# Minibinder design against a carboxymuconolactone decarboxylase family protein

The target is a carboxymuconolactone decarboxylase family protein from Gammaproteobacteria, possibly one domain of the full protein.

Target sequence: MSDSKRDQGIARYHEVYCNQLPEPPAEGEDRFFDFMLGSLFGELWSDDTLSIRDRRLLLLGAIAAQGEEMTFSIQAESAYRRGELSPEQLEEAVLFLTQYVGYPRASKLRLTLLGLIDKWRKAAETE

Starting binder, 79 residues: GKRKITKEERETILRRAKEVIDFYRDVQEDAYDEELDKEVNEAFNDLIDYLNSGENDELDYEVAKRKLVKLQRLVLGQV

Modelled complex:
Amino acid sequence: MSDSKRDQGIARYHEVYCNQLPEPPAEGEDRFFDFMLGSLFGELWSDDTLSIRDRRLLLLGAIAAQGEEMTFSIQAESAYRRGELSPEQLEEAVLFLTQYVGYPRASKLRLTLLGLIDKWRKAAETE
Amino acid sequence: GKRKITKEERETILRRAKEVIDFYRDVQEDAYDEELDKEVNEAFNDLIDYLNSGENDELDYEVAKRKLVKLQRLVLGQV
């Protein structure tokens, strides 16, 4: 039981999001989260054929196509905090993705990213 | 019939709900969505109102748990 896919998934969930996320529901409390933690995090995110960074970049592409600003901000924050992507690399990723998903929805993500970069710059100045 | 809430379960539900709402409020500063904000606050208040509507032995654990999961889905289901 301690080595279940779901237990492995919870560990990877916290790693992927740099320990910033609250605890998910316990096993059996919700099938949605049981599949998310067991399959998505316990198997796919835990498989090293692609690094966390590579999977993050794929996920950013999917999110850009959907135009989900909150989900984007969570991923960008995690990528920055984990050292996966620099602010410059995140700006380049948004520029690149804009060409495939269109300027209107990508412009919203770019504005979100610029706000995050400003937040990170200010935080670094007070350290 | 009801499965009563223990003191420990009430405390755990409250702690987990607070962790979710605190995380959400931090994220909304970076990417505010008015409709989602309304839904998240309503789900949180619905859980708190339920827990305050009676003593632990008058409350149903499964009802409280489902209200917590609703809040968790709104916020954590997007990661």

The site combines a proline-rich target loop, running from Gln20 to Asp30, with helical surfaces bearing Tyr17, Phe33, Met70, Ile74 and Leu116. The binder meets it mainly through its first and third helices.

All structures here are models, and each gain or loss in binding is computed rather than measured. Every step is compared with the parent sequence, the best design up to that point. Below, residues belong to the binder unless marked as the target's.

## 1. Lys65Ser/Gln78Gly

Lys65Ser/Gln78Gly is predicted to strengthen binding. In helix 3, Lys65 lies against target Glu29, whereas the short serine hydrogen-bonds to it, and Tyr61 now does too. In the terminal loop, glycine gives up the hydrogen bond from Gln78 to target Thr71, while neighboring Val79 gains target Tyr13. Better polar pairing or a more flexible tail could explain the gain. Both changes enter the parent sequence.

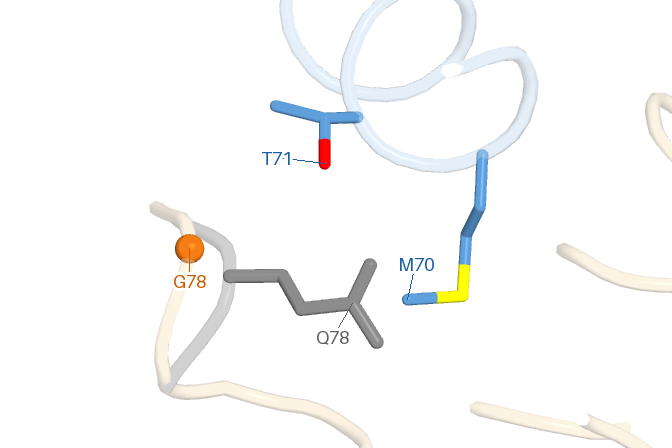
Gln78Gly near target Met70 and Thr71, with the old side chain gray, the new one orange and target residues blue. Here and below, any dashes link polar atoms that lie close in one sampled model; only those that persist from model to model count as bonds in the text.

## 2. Tyr32Met/Leu74Gly/Leu76Phe

For Tyr32Met/Leu74Gly/Leu76Phe, the predicted effect is negative. Loop position 32 only grazes target Glu69 either way. In helix 3, Phe76 keeps leucine's contacts with target Pro22 and Phe33 and adds Tyr13 and Pro24, while Gly74 loses a marginal touch on target Met70. Glycine may loosen the helix, or the ring may fit poorly despite its reach. The parent sequence stays.

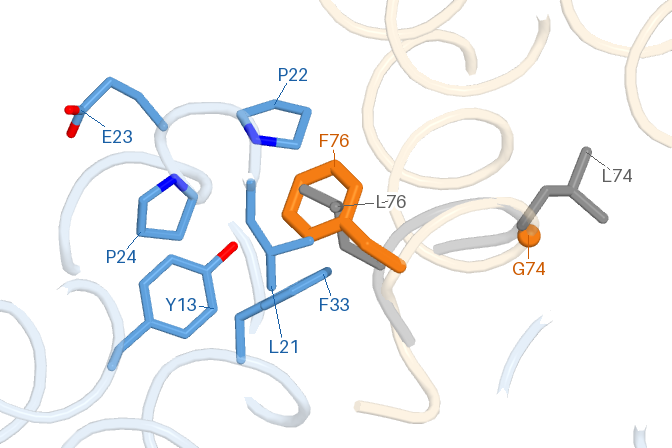
Leu76Phe and Leu74Gly, with target Tyr13, Pro22, Pro24 and Phe33.

## 3. Ala31Ser/Tyr61Ala/Ser65Phe

Ala31Ser/Tyr61Ala/Ser65Phe leaves predicted affinity about level. Ser31, in the loop after helix 1, stays against target Glu69 and adds a hydrogen bond to target Ser73. Positions 61 and 65 lose their hydrogen bonds to target Glu29, although Phe65 rests against it and Arg16 forms a salt bridge with it. Gains and losses may cancel, and the changes are not kept.

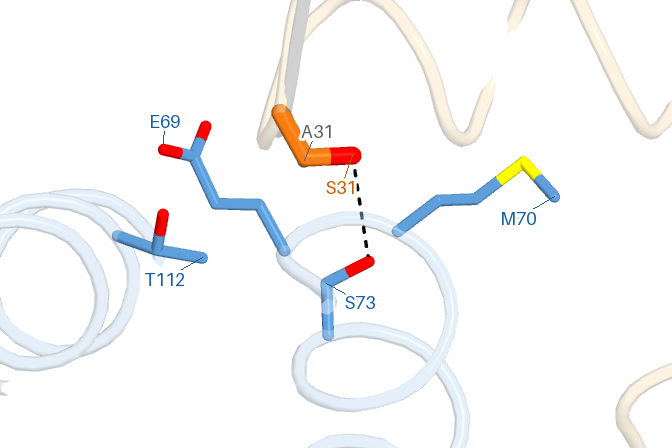
Ala31Ser among target Glu69, Met70, Ser73 and Thr112.

## 4. Ala31Phe/Gly77Val

Ala31Phe/Gly77Val is predicted to destabilize the complex greatly. Phe31 adds target Met70 to alanine's contact with Glu69, and Val77, in helix 3, presses on target Phe32 and Phe33, which glycine only skims. Meanwhile Val27 loses target Met70. Extra bulk at one or both small positions may displace the existing packing, and both changes are dropped.

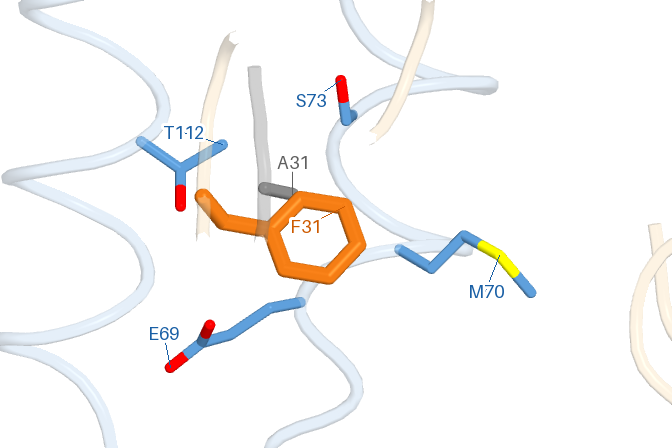
Ala31Phe beside target Glu69 and Met70.

## 5. Lys4Pro/Gln28Lys/Gln72Tyr

With Lys4Pro/Gln28Lys/Gln72Tyr, predicted affinity is higher. Positions 4 and 28 have no lasting target contact before or after. In helix 3, Tyr72 keeps glutamine's contacts with target Pro25 and Phe33 and adds Pro24. Aromatic rings pack well against proline, making tyrosine the likeliest contributor, though the other two could act through the binder's fold. All three changes are carried forward.

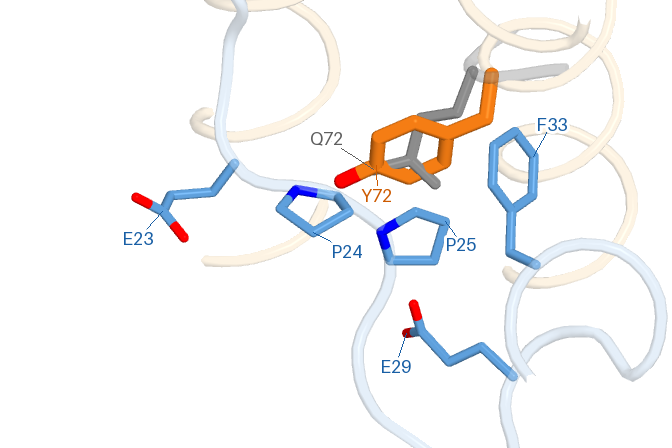
Gln72Tyr with target Pro24, Pro25 and Phe33.

## 6. Asp30Val/Tyr72Trp

Asp30Val/Tyr72Trp is predicted to weaken binding. Asp30, in helix 1, touches target Leu116 and forms a salt bridge with target Lys119, despite lying near the like-charged target Glu77. Valine trades these charge interactions for packing on target Thr112 and Gly115 and a backbone hydrogen bond to Thr112. Trp72 retains tyrosine's partners and bonds to the backbone of target Glu23, but Leu76 loses target Phe33. The missing bridge or crowding by tryptophan may be responsible. Neither change is retained.

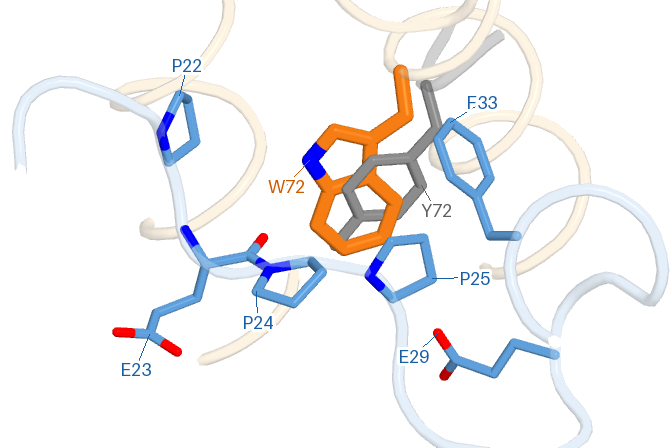
Tyr72Trp alongside target Glu23, Pro24, Pro25 and Phe33.

## 7. Val27Pro/Val69Ile

Predicted affinity is lower with Val27Pro/Val69Ile. Proline loses Val27's contact with target Met70 and probably distorts helix 1, since nearby Asp30 also loses target Leu116 and Lys119. In helix 3, Ile69 stays on target Asp30 but exchanges target Glu29 for Pro25. The parent sequence is unchanged.

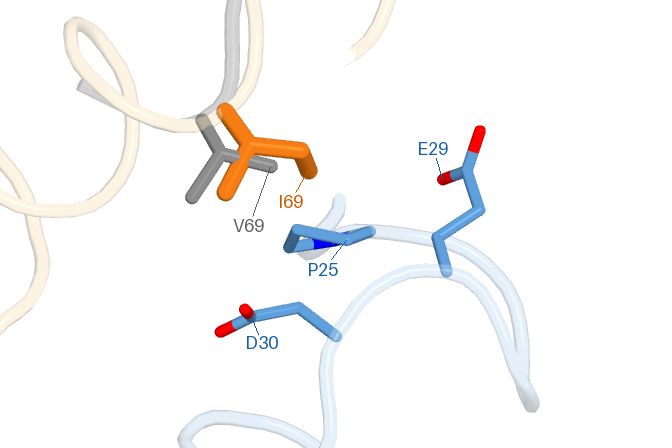
Val69Ile near target Pro25, Glu29 and Asp30.

## 8. Phe23Ser/Val79Tyr

The predicted effect of Phe23Ser/Val79Tyr is negative. From helix 1, Phe23 spans target Gln20, Leu21, Pro22 and Ile74, of which serine reaches only Pro22. Terminal Tyr79 keeps valine's contacts with target Tyr17 and Leu21, adds Ile74, and makes backbone hydrogen bonds with target Tyr17 and Gln75. These additions apparently cannot replace a ring covering a largely nonpolar patch, so the pair is set aside.

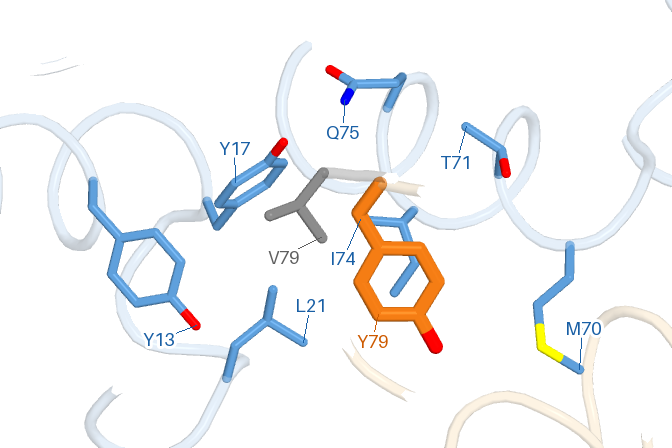
Val79Tyr with target Tyr17, Leu21, Ile74 and Gln75.

## 9. Ala31Val/Gly77Pro

Ala31Val/Gly77Pro is predicted to destabilize the complex. Val31 adds target Thr112 to alanine's contacts with Glu69 and Met70. Pro77 moves from glycine's place near target Phe33 onto target Tyr17, Leu21 and Ile74, while Val79 loses Tyr17 and Leu21. Proline seems to redirect the tail, though bulk at 31 may also count. Neither change is adopted.

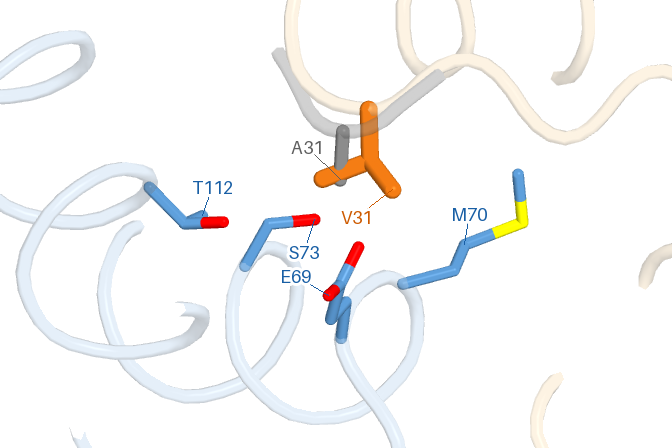
Ala31Val amid target Glu69, Met70 and Thr112.

## 10. Glu19Phe/Val69Ala

Glu19Phe/Val69Ala lowers predicted affinity. Position 19, in helix 1, only brushes target Pro22 with either side chain, so the ring finds little to cover. Ala69 keeps target Asp30 but no longer reaches target Glu29. That thinner packing may contribute, and new salt bridges from Arg15 and Arg16 to target Glu23 do not rescue the design. The parent sequence stands.

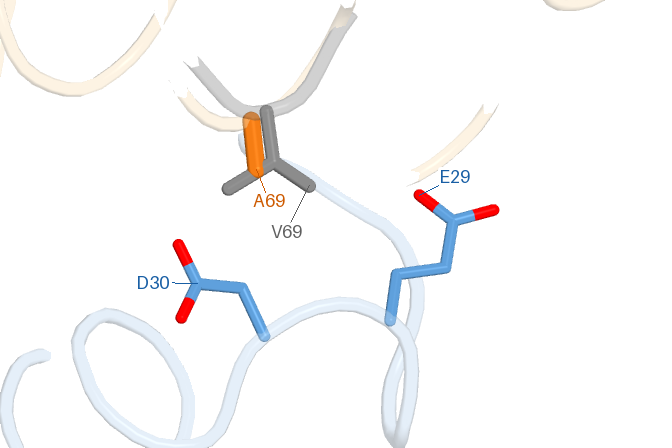
Val69Ala opposite target Glu29 and Asp30.

## 11. Phe23Ile/Asp30Asn/Leu76Gln

Phe23Ile/Asp30Asn/Leu76Gln is predicted to weaken binding sharply. The model cannot place this binder reliably, so its contacts are unknown. The changes remove the ring over target Leu21 and Pro22, the charge paired with target Lys119, and the nonpolar side chain between target Pro22 and Phe33. Losing all three plausibly undermines the interface, and the variant is discarded.

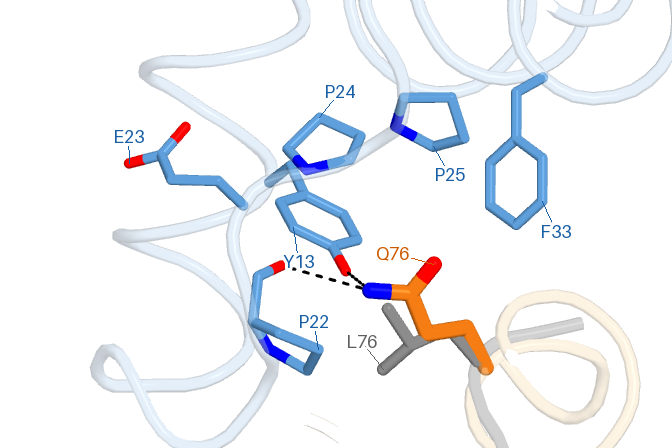
Leu76Gln with target Pro22, Pro24 and Phe33.

## 12. Leu36Phe/Leu76Ile

Leu36Phe/Leu76Ile makes no clear difference to predicted binding. Phe36, in helix 2, meets target Met70 as leucine does, and Ile76 preserves the contacts with target Pro22 and Phe33. Both remain hydrophobic and keep their partners, which probably explains the tolerance. The parent sequence keeps its leucines.

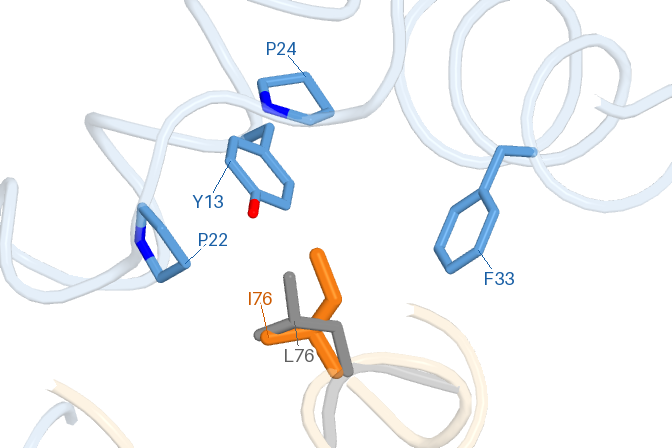
Leu76Ile near target Pro22 and Phe33.

## 13. Arg16Phe/Leu74Arg/Leu76Phe

For Arg16Phe/Leu74Arg/Leu76Phe, predicted affinity is much lower. Phe16, in helix 1, loses arginine's salt bridge to target Glu29 and only grazes target Pro24. Arg74 finds no stable partner. Phe76 adds target Leu21 to its contacts, but Val79 loses target Tyr17 and Leu21. As in step 2, phenylalanine at 76 accompanies the loss of Leu74, so their effects cannot be separated, and the broken bridge may add to the cost. None is kept.

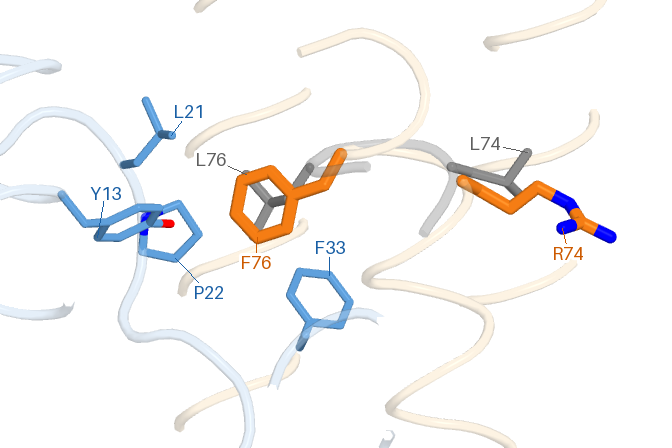
Leu76Phe and Leu74Arg, with target Tyr13, Leu21, Pro22 and Phe33.

## 14. Tyr32Asp/Arg73Gln

Tyr32Asp/Arg73Gln has a negative predicted effect. Arg73, in helix 3, forms a salt bridge with target Asp30 and lies against target Phe33, whereas glutamine touches only target Phe32. Asp32, like tyrosine, makes scant contact with target Glu69, though it brings a like charge. Losing arginine's double role is the more evident explanation. The parent sequence remains.

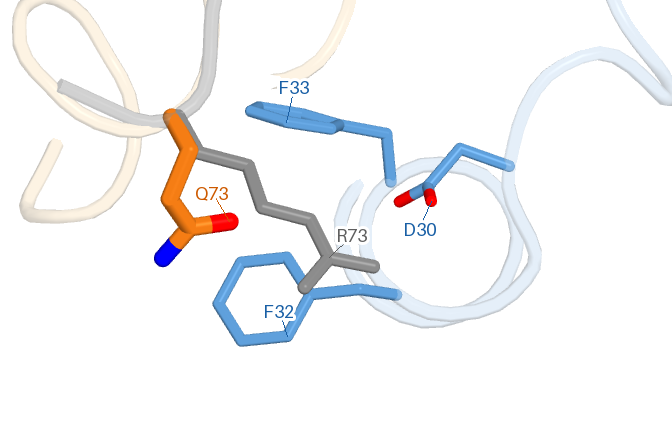
Arg73Gln facing target Asp30, Phe32 and Phe33.

## 15. Val69Thr/Tyr72Gln/Arg73Tyr

Binding is predicted to weaken with Val69Thr/Tyr72Gln/Arg73Tyr. Thr69 loses target Glu29, and Gln72 loses target Pro24. Tyr73 packs against target Asp30, Phe32 and Phe33, but offers Asp30 a neutral hydrogen bond in place of the salt bridge. The result fits a preference for a ring at 72 and a positive charge at 73, without isolating either. The changes are dropped.

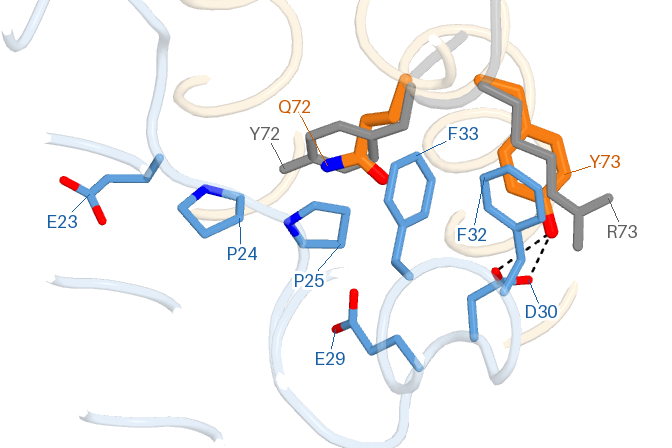
Tyr72Gln and Arg73Tyr, with target Pro24, Pro25, Asp30, Phe32 and Phe33.

## 16. Asp30Gly/Tyr72Phe/Val79Phe

The complex is predicted to be less stable with Asp30Gly/Tyr72Phe/Val79Phe. Gly30 gives up target Leu116 and Lys119 and scarcely reaches target Thr112. Phe72 holds target Pro25 and Phe33 but loses Pro24. Phe79 extends valine's packing to target Met70, Thr71 and Ile74. As in step 8, a larger terminal residue does not appear to offset losses elsewhere, and the parent sequence is retained.

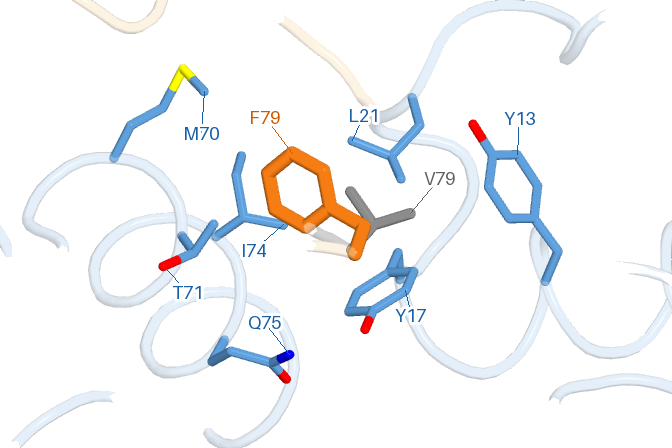
Val79Phe among target Tyr17, Leu21, Met70, Thr71 and Ile74.

## 17. Arg16Pro/Phe23Ile/Tyr24Phe

Arg16Pro/Phe23Ile/Tyr24Phe brings a large drop in predicted affinity. Pro16 loses the salt bridge to target Glu29 and may kink helix 1. Ile23 keeps target Leu21 and Pro22 but falls short of Gln20 and Ile74. Phe24 rests on target Met70 just as tyrosine does, so the first two changes are the likelier causes. All three are rejected.

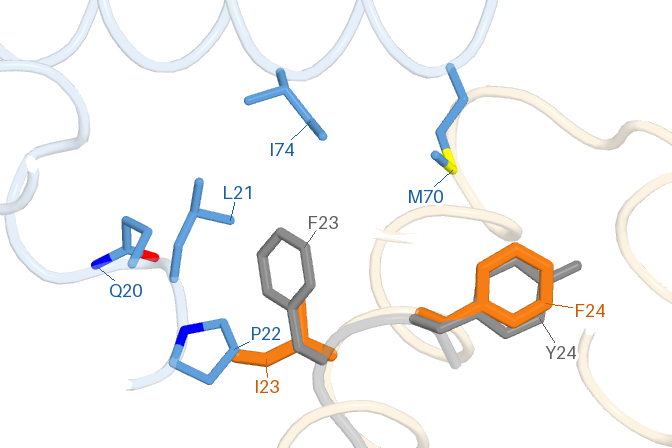
Phe23Ile and Tyr24Phe, with target Gln20, Leu21, Pro22, Met70 and Ile74.

## What the predictions favor

The best design comes from step 5 and carries Lys4Pro/Gln28Lys/Lys65Ser/Gln72Tyr/Gln78Gly. It is predicted to bind more strongly than the start, with a confidently modelled interface.

Final sequence: GKRPITKEERETILRRAKEVIDFYRDVKEDAYDEELDKEVNEAFNDLIDYLNSGENDELDYEVASRKLVKLYRLVLGGV

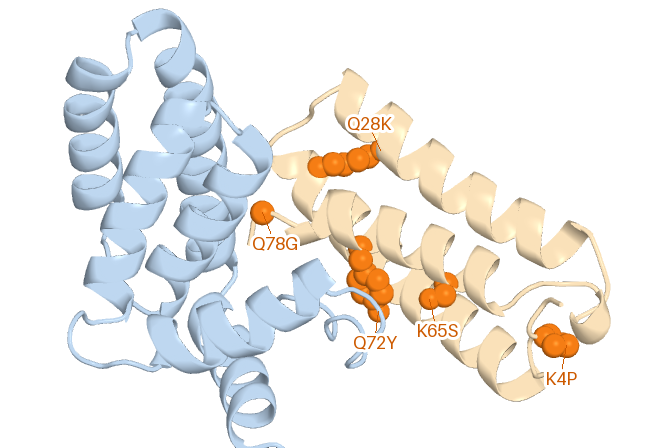
The final complex, with the target pale blue, the binder pale orange and side chains differing from the start as orange spheres.

Every step combines changes, so preferences at single positions are inferences. The predictions favor nonpolar coverage of the target's proline-rich loop and neighboring Phe33: phenylalanine at 23, tyrosine at 72, and leucine or isoleucine at 76. Val20 and Val69 flank this surface. Tyr24, Val27, Ala31 and a hydrophobic residue at 36 cover target Met70, while Val79 meets target Tyr17 and Leu21.

Around this packing, the favored design has three salt bridges: Arg16 to target Glu29, Asp30 to target Lys119, and Arg73 to target Asp30. It also has small residues at 31, 65, 77 and 78.

The predictions argue against breaking those bridges, shrinking Phe23, adding bulk at 31 and 77, or putting proline into the contacting helices. Extra contacts from a larger side chain are not enough by themselves, as they often accompany lost packing nearby.